Tuning a nanobody against a DUF2283 protein

The target was a DUF2283 domain-containing protein from Actinomycetota, and the sequence used may be just one domain of it. The site spanned several strands, with neighbouring loops and helices.

Target sequence: MSLRAGPYTFNHVTYDGPSDVLYAAIASPGAAAERRPTPEAHVLRFDSRGRFAGIILVSPREQLEREGGVFISLPDGSRARVQGFDRLLGDTNEY

Starting nanobody: DVQLVESGGGLVQPGGSLRLSCAASESILRLHNMAWYRQGPGEQRELVAVILRDGSPFYADSVKGRFTISRDNAKNMVYLLMSNLRPEDTAVYYCNRVDGGPWGQGTQVTVSS

Here is the predicted structure of the unmutated complex.
Amino acid sequence: MSLRAGPYTFNHVTYDGPSDVLYAAIASPGAAAERRPTPEAHVLRFDSRGRFAGIILVSPREQLEREGGVFISLPDGSRARVQGFDRLLGDTNEY
Amino acid sequence: DVQLVESGGGLVQPGGSLRLSCAASESILRLHNMAWYRQGPGEQRELVAVILRDGSPFYADSVKGRFTISRDNAKNMVYLLMSNLRPEDTAVYYCNRVDGGPWGQGTQVTVSS
């Protein structure tokens, strides 16, 4: 299961339905890393070497429902639509 | 809907400190990721800080190192401790659920010499 945003593919995805928080990593779930919020109230994660390592989507279900999509500002400042989250909801919801 | 009440704003000199508080009409803040936003005159509301349900904080670059977001789930409160305030921090400050519902009235912070 993966998500995409701009040039990045996140291969390790965990969604916490009750809190509506999604964790996504490019290579693997990592140790503690530097975190930087985005204008969309999401979070960029960087590894100990300062490399972009993943994202945390904060309330992505609420954003999808209210705005018709999930968007995040990437490290280069560009705003990207997150692809694959709606498919993930179909697979991981508490139905 | 949950009503949110912001407080703790005021007039302060540059370099000063304030602590903002966010209370909800119901004891549900522990169930949500929360954030502080601010809106200056003629500007769009902008994100200041986020605190996840587990207490993990994140900050906008403009306030990193000067502001501290925290939560007290037992008291159903979220806080923003603002230090080393600058005139550009002047704004109405709002708390809300991340991507959440209606906004409160906010609390005015004015940093002026």
């Amino acid at each position: 299961m993966s998500l995409r945003a701009g040039p990045y593919t996140f291969n390790h995805v965990t969604y916490d339905g009750p809190s509506d928080v999604l964790y996504a990593a490019i290579a693997s779930p990592g140790a503690a890393a530097e975190r930087r919020p985005t204008p969309e109230a999401h979070v960029l994660r960087f590894d100990s070497r300062g490399r972009f390592a993943g994202i945390i989507l904060v309330s992505p279900r609420e954003q999808l429902e209210r705005e018709g999509g999930v968007f995040i500002s990437l490290p280069d400042g560009s705003r990207a639509r997150v692809q694959g989250f709606d498919r993930l909801l179909g697979d991981t919801n508490e139905y | 809907d949950v009503q949110l009440v912001e407080s703790g704003g005021g007039l302060v000199q540059p370099g000063g400190s304030l602590r903002l508080s966010c209370a909800a009409s119901e004891s549900i803040l522990r169930l949500h990721n929360m954030a502080w936003y601010r809106q200056g005159p003629g500007e769009q509301r902008e994100l200041v800080a986020v605190i996840l349900r587990d207490g993990s904080p994140f900050y906008a670059d403009s306030v990193k190192g000067r502001f501290t977001i925290s939560r007290d789930n037992a008291k159903n409160m979220v806080y923003l401790l603002m230090s080393n305030l600058r005139p550009e921090d002047t704004a109405v400050y709002y708390c809300n659920r991340v991507d959440g519902g209606p906004w409160g009235q906010g609390t005015q912070v004015t940093v002026s010499s």

Nothing here was measured in the lab, so all structures and binding effects were computational predictions. Numbering ran sequentially along each chain rather than following an antibody scheme.

The target's strands presented nonpolar Val21, Pro37, Ala41, Val43, Ile56 and Val58, along with charged Glu34 and Arg35. Pro18 and Ser19 sat in one helical stretch, and Glu62, Gln63, Arg66 and Glu67 in another. Each mutant was made from the current lead, initially the starting nanobody, and compared with it.

The first mutant, N33E with G100H, had lower predicted affinity. The binder's Asn33, in CDR1, had hydrogen-bonded to the backbone of target Ser19 and rested against Val58, while its Gly100, in CDR3, only grazed target Arg66. Glutamate is longer than asparagine and lacks its side-chain hydrogen-bond donor, which may have mattered. The mutant could not be placed reliably, so its contacts were unknown.

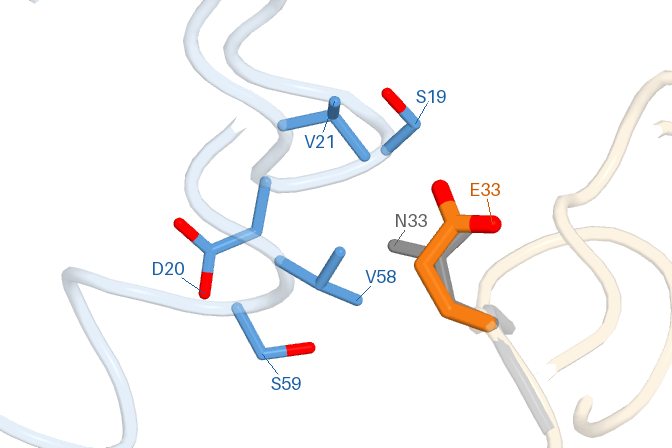
N33E overlaid on the earlier pose near target Ser19 and Val58, with the old side chain gray, the new one orange and target residues blue. The close-ups each come from a single predicted structure, whose polar contacts are dashed; the text follows the consensus of the predictions, so the two can differ.

N33S plus F58L lowered predicted affinity too, and gave no dependable pose. The binder's Phe58, in CDR2, had packed against target Arg35, Val43 and Ile56. Leucine offers a smaller surface than that flat ring, and serine might have fallen short of the target backbone that Asn33 reached. Either could have been responsible.

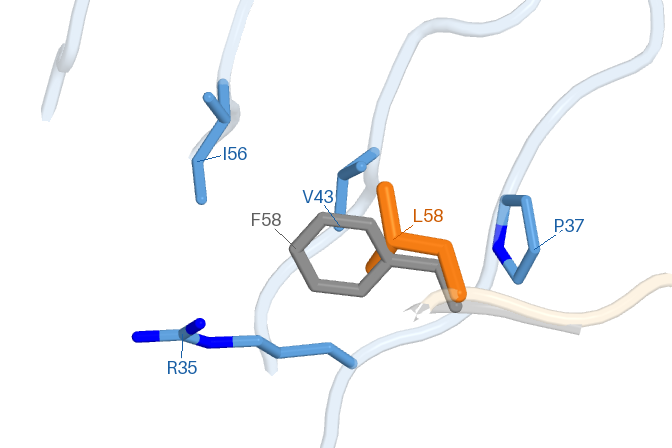
F58L overlaid on the earlier pose, with target Arg35, Pro37, Val43 and Ile56.

With N33G and D99E, predicted affinity was lower. Glycine removed the side chain facing target Ser19 and Val58. In CDR3, the binder's Asp99 had lain against target Glu62 and Gln63, hydrogen-bonding to the Gln63 backbone, with Glu67 nearby. A longer acid might have fitted poorly among those like charges, though the pose was too uncertain to tell.

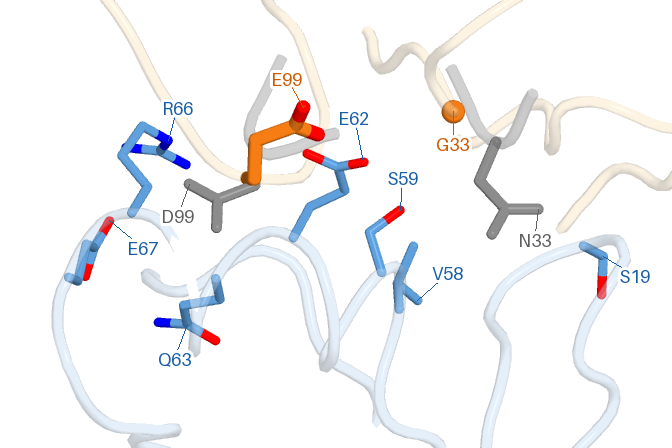
D99E and N33G, with target Ser19, Val58, Glu62, Gln63 and Glu67.

Pairing F58M with D99E also reduced predicted affinity. The binder kept Asn33 this time, but again had no trustworthy placement. Flexible methionine may have been a poor substitute for a rigid ring over target Val43 and Ile56, although the lengthened acid was an equally plausible cause.

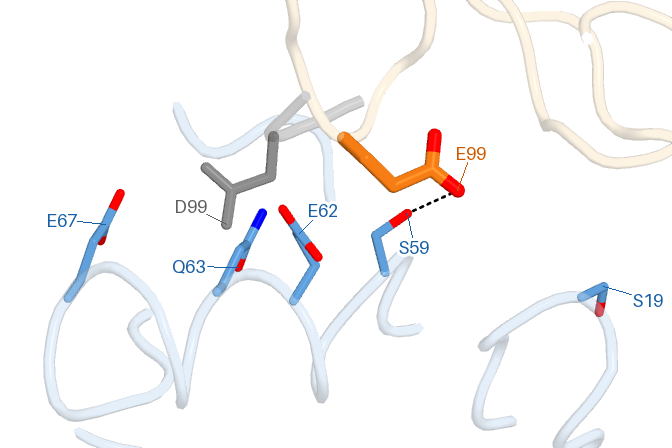
D99E beside target Glu62, Gln63 and Glu67.

Predicted affinity fell for V50Y with G100D. The binder's Val50, in CDR2, had packed on target Ala41, where a much larger tyrosine could have crowded the interface. Aspartate might have attracted target Arg66, but it also took away glycine's backbone freedom. No reliable pose emerged to test either idea.

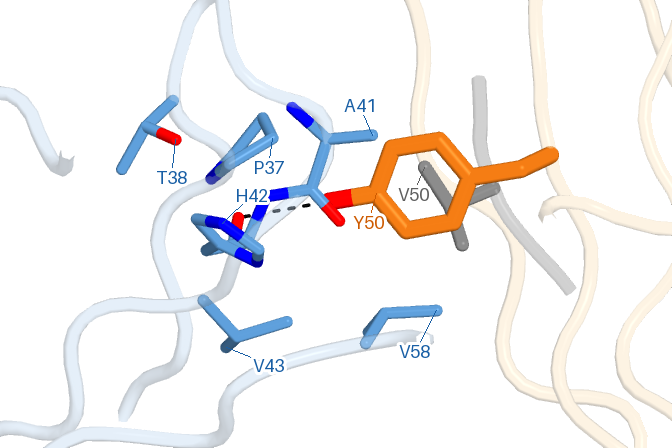
V50Y near target Pro37, Ala41, Val43 and Val58.

L29F with S56E raised predicted affinity and became the current lead. Binder position 29, in CDR1, had no consistent target contact before or after. Ser56, in CDR2, had none either, but Glu56 formed a salt bridge with target Arg35. That pairing was the likeliest explanation, though the mutations were not tested apart. The binder's Arg97 also came close to the like-charged target Arg66.

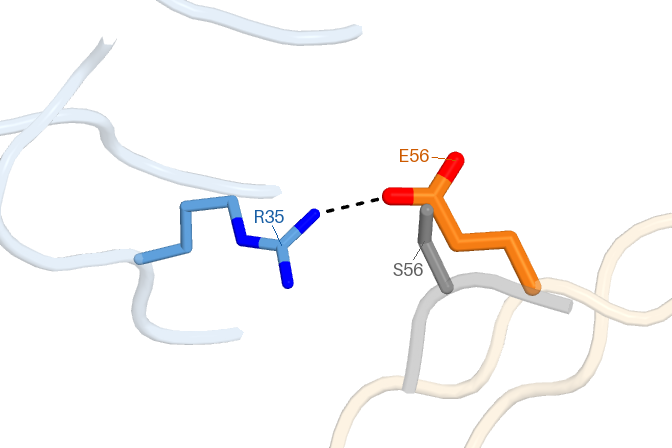
S56E with target Arg35.

Next came P57T with G101P, for which predicted affinity was much higher. Binder position 57, in CDR2, made no lasting contact as either residue. In CDR3, Gly101 had merely brushed target Arg66, whereas Pro101 hydrogen-bonded to it through its backbone. The binder's framework Tyr37 gained a hydrogen bond to the backbone of target Pro39, and its Asp99 met target Glu40, while its Val98 left target Ala41, Val58 and Ser59. Moving a proline from one loop to another may have reshaped the fit. Both mutations were carried forward.

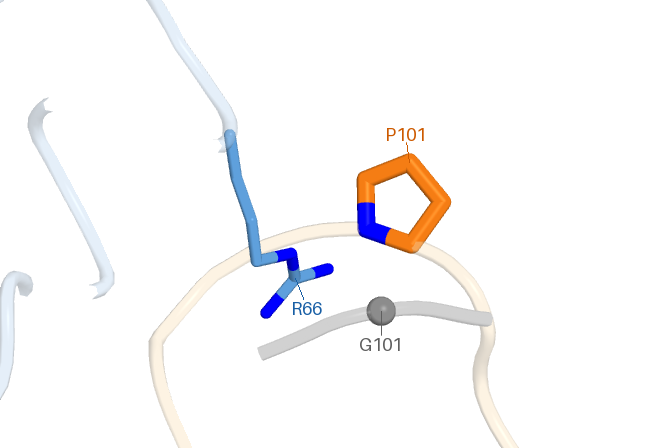
G101P near target Arg66, with the old binder overlaid on the new pose.

V98A with P101G pushed predicted affinity higher, making this the current lead. The binder's Val98 had been lying against target Glu62 and Arg66; the smaller Ala98 settled on Val58, arguably a better partner for a methyl group. Restoring Gly101 gave up that position's hydrogen bond to target Arg66, and the binder's Arg97 lost a salt bridge to target Glu62. Its Asp99 moved from target Glu40 back to Glu62 and Gln63. Pro101 was evidently dispensable, at least alongside Ala98.

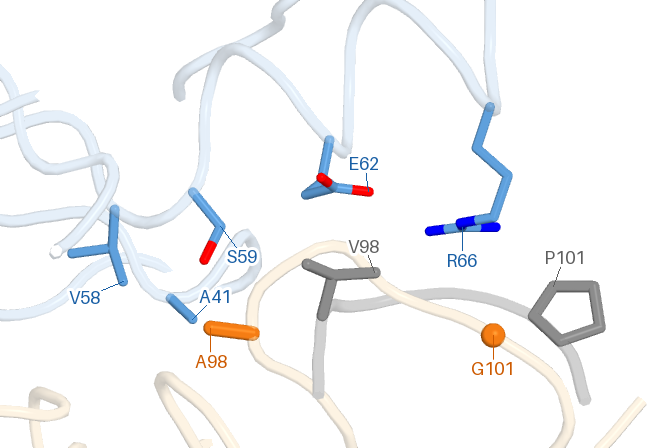
V98A and P101G, with target Val58, Glu62 and Arg66.

E56D with R97I brought a large drop in predicted affinity. The binder's shorter Asp56 still bridged to target Arg35, and Ile97, which scarcely reached target Glu62, removed a positive charge from beside Arg66. New contacts included a salt bridge from binder Asp99 to target Arg66. However, the binder's Tyr37, Phe58 and Ala98 lost their contacts with target Pro39, Pro37 and Val58, respectively, which suggested that the overall fit had slipped.

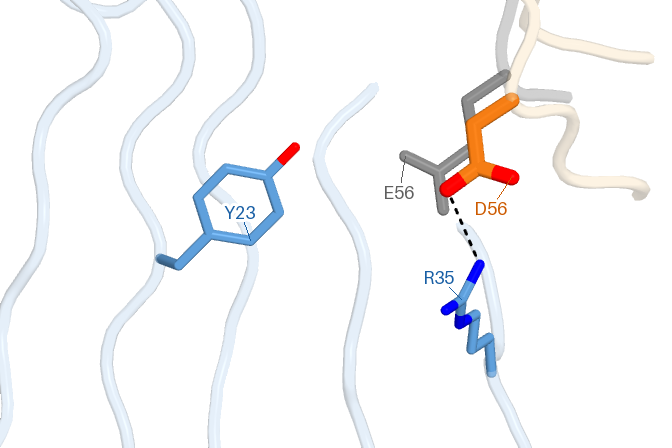
E56D with target Tyr23 and Arg35.

Predicted affinity was far lower for V50E with D99N, and no convincing pose was found. Glu50 put a charge where the binder's valine had covered target Ala41, and burying a charge is usually costly. Asn99 neutralized a binder residue that packed on target Glu62 and Gln63 and hydrogen-bonded through its backbone to Arg66. Any relief of repulsion from Glu62 did not rescue the pair.

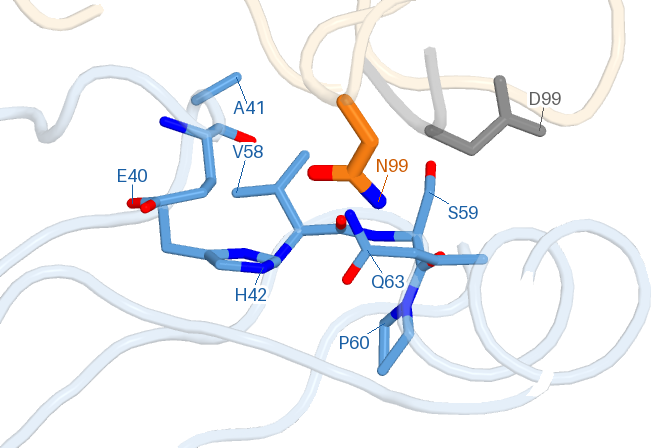
D99N overlaid on the earlier pose, near target Val58, Ser59 and Gln63.

F58L returned alongside G101Y, and predicted affinity dropped sharply. In the current lead, the binder's Phe58 covered target Pro37 as well as Arg35, Val43 and Ile56, a patch leucine would probably fill less well. Tyrosine added bulk where binder Gly101 had just skimmed target Arg66. Without a reliable pose, neither explanation could be checked.

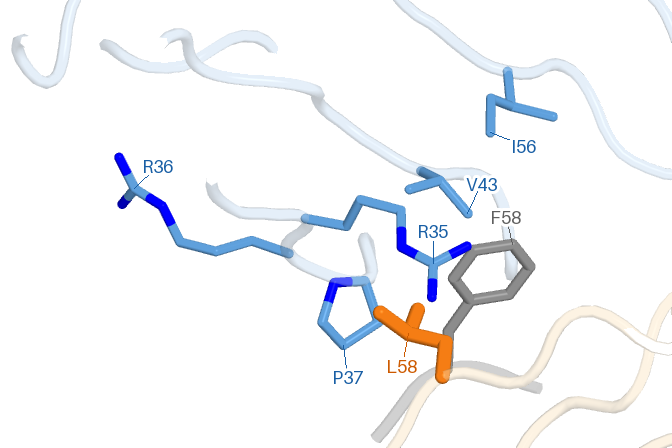
F58L with target Arg35, Pro37, Val43 and Ile56.

The L52H and Y59L mutant had much lower predicted affinity and an unresolved pose. In CDR2, the binder's Leu52 had nestled against target Val21 and Val58, while its Tyr59 hardly reached target Pro37. Polar histidine seemed a poor match for valines, but losing the tyrosine could also have unsettled the binder.

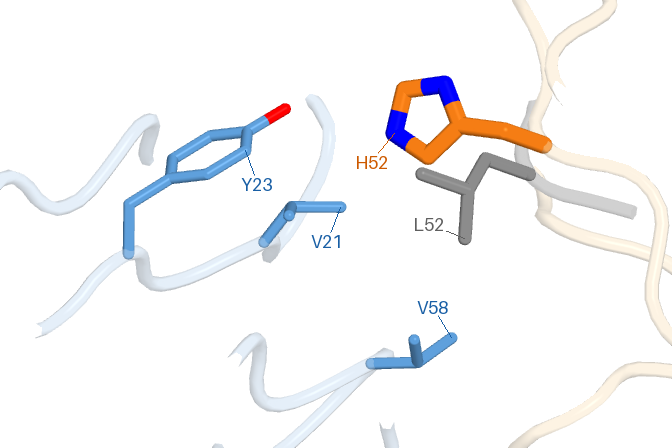
L52H with target Val21, Tyr23 and Val58.

N33F with A98F cut predicted affinity substantially. Both binder positions had rested on target Val58, and Asn33 had also hydrogen-bonded to target Ser59 and the Ser19 backbone. Phenylalanine's side chain cannot make those bonds, and the added rings may have overfilled the space. The complex could not be modelled with confidence.

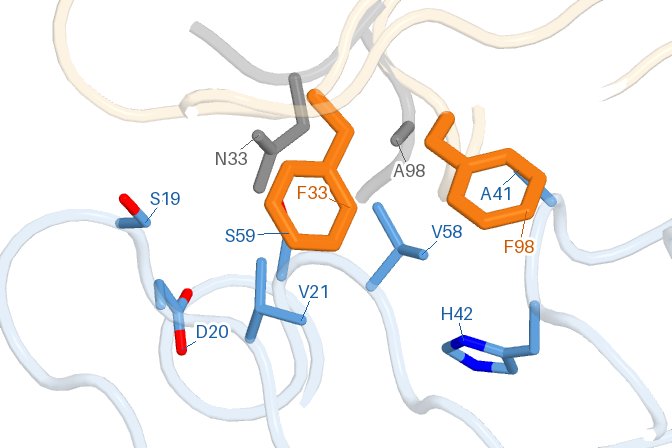
N33F and A98F overlaid on the earlier pose, around target Ser19, Val58 and Ser59.

R53K with Y59N left predicted affinity about the same. The binder's Arg53, in CDR2, had hydrogen-bonded to the backbone of target Pro18, which Lys53 only brushed. Asn59 stayed as marginal to target Pro37 as the tyrosine had been. Binder Asp99 gained packing and a salt bridge with target Arg66, so either the changes offset each other or these edge positions mattered little. The current lead was kept.

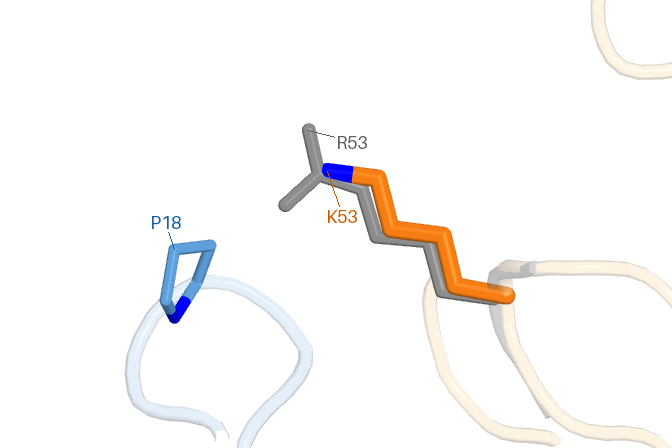
R53K beside target Pro18.

For E56W with D99E, predicted affinity was far lower, with no credible pose. Tryptophan could not reproduce the salt bridge from binder Glu56 to target Arg35. The longer Glu99 may also have pressed its charge toward target Glu62, although this mutation never appeared alone.

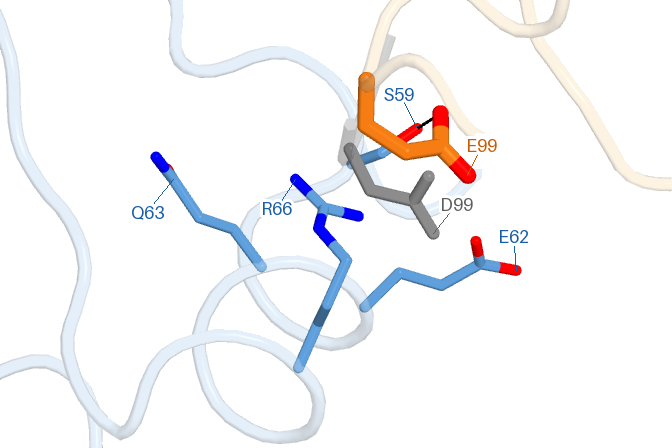
D99E with target Glu62, Gln63 and Arg66.

A steep fall in predicted affinity followed F58W with Y59F. The binder kept aromatic residues at both positions, yet its placement became uncertain. Since Asn59 had been tolerated in another mutant, suspicion fell mainly on Trp58, which may have been too large for the target patch between Pro37, Val43 and Ile56.

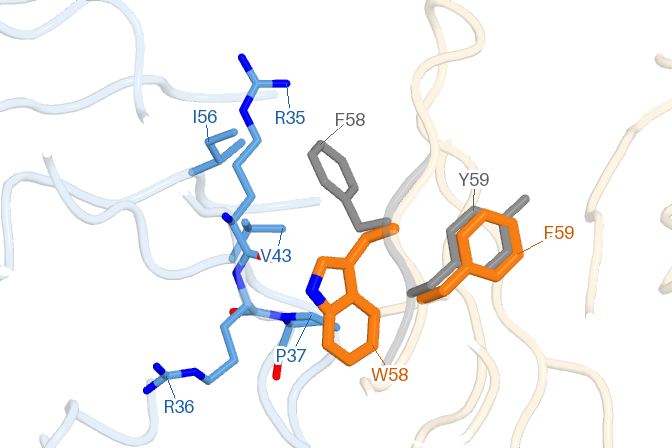
F58W and Y59F overlaid on the earlier pose, with target Arg35, Pro37, Val43 and Ile56.

R97K with G100D gave much lower predicted affinity. The binder's Arg97 had sat near target Arg66, which its Gly100 only grazed; now Lys97 formed a salt bridge with target Glu62, and Asp100 with Arg66. Binder Val50 reached target Val58, but Ala98 lost it, and Asp99 withdrew from target Glu62. The contacts did not readily explain so large a loss, though CDR3 may have paid for those charge pairs with a poorer shape.

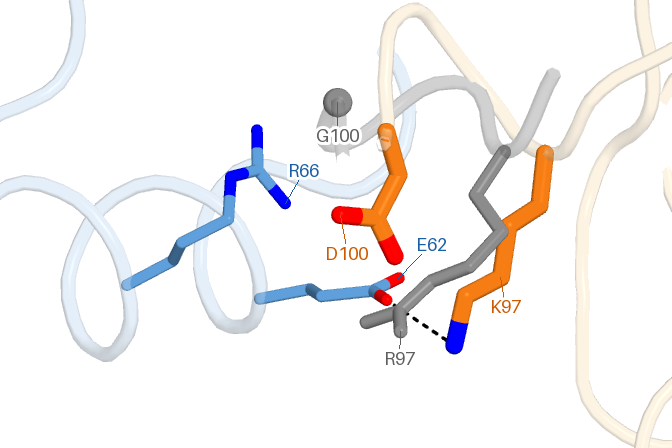
G100D and R97K, with target Glu62 and Arg66.

Combining A98I with G100P lowered predicted affinity greatly and left the pose undetermined. Isoleucine added branched bulk where the binder's Ala98 met target Val58, and proline restricted the backbone near target Arg66. Either could have kept CDR3 from seating.

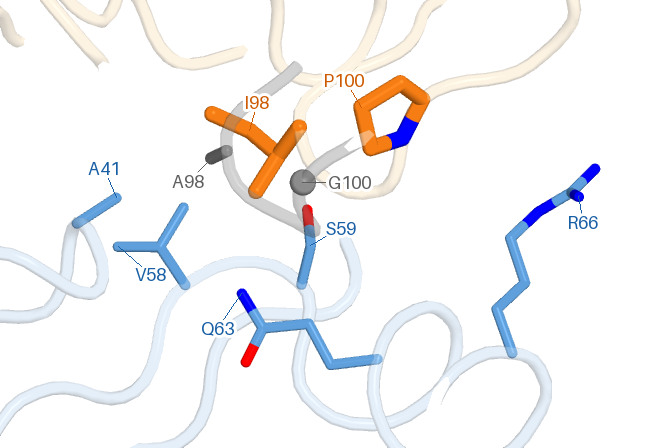
A98I and G100P, with target Ala41, Val58, Gln63 and Arg66.

The best design overall was the lead that came from V98A with P101G. It differed from the start by L29F, S56E, P57T and V98A, and had much higher predicted affinity and a confidently modelled interface.

Final nanobody: DVQLVESGGGLVQPGGSLRLSCAASESIFRLHNMAWYRQGPGEQRELVAVILRDGETFYADSVKGRFTISRDNAKNMVYLLMSNLRPEDTAVYYCNRADGGPWGQGTQVTVSS

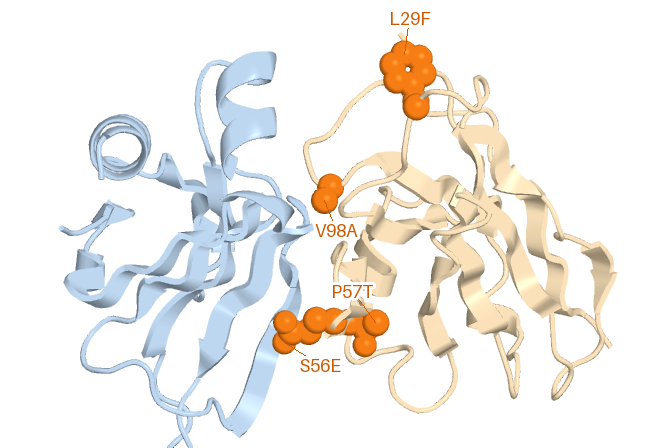
The final complex, with the target pale blue, the binder pale orange and the side chains that differ from the start as orange spheres.

Because mutations always came in pairs, preferences at single positions remained inferences. The predictions favored a closely fitted nonpolar center: binder Phe58 over target Arg35, Pro37, Val43 and Ile56, Leu47 on target Pro37, Val50 on target Ala41, Leu52 against target Val21 and Val58, and a small Ala98 on that same Val58. Around it, they favored binder Asn33 bonding to target Ser19 and Ser59, Tyr37 reaching the target's Pro39 backbone, and Glu56 pairing with target Arg35. Against the target's Glu62 to Arg66 helix, the favored CDR3 kept Arg97, a short Asp99 and Gly100. Binder Phe29 and Thr57 had no clear contact role, while positions 53 and 59 allowed some change.

The predictions argued against resizing the binder's Phe58, replacing Asn33 or Asp99, adding bulk at 50, 98 or 100, or putting polar groups at 50 and 52. Extra salt bridges were no guarantee of higher predicted affinity, particularly when existing packing was lost along the way.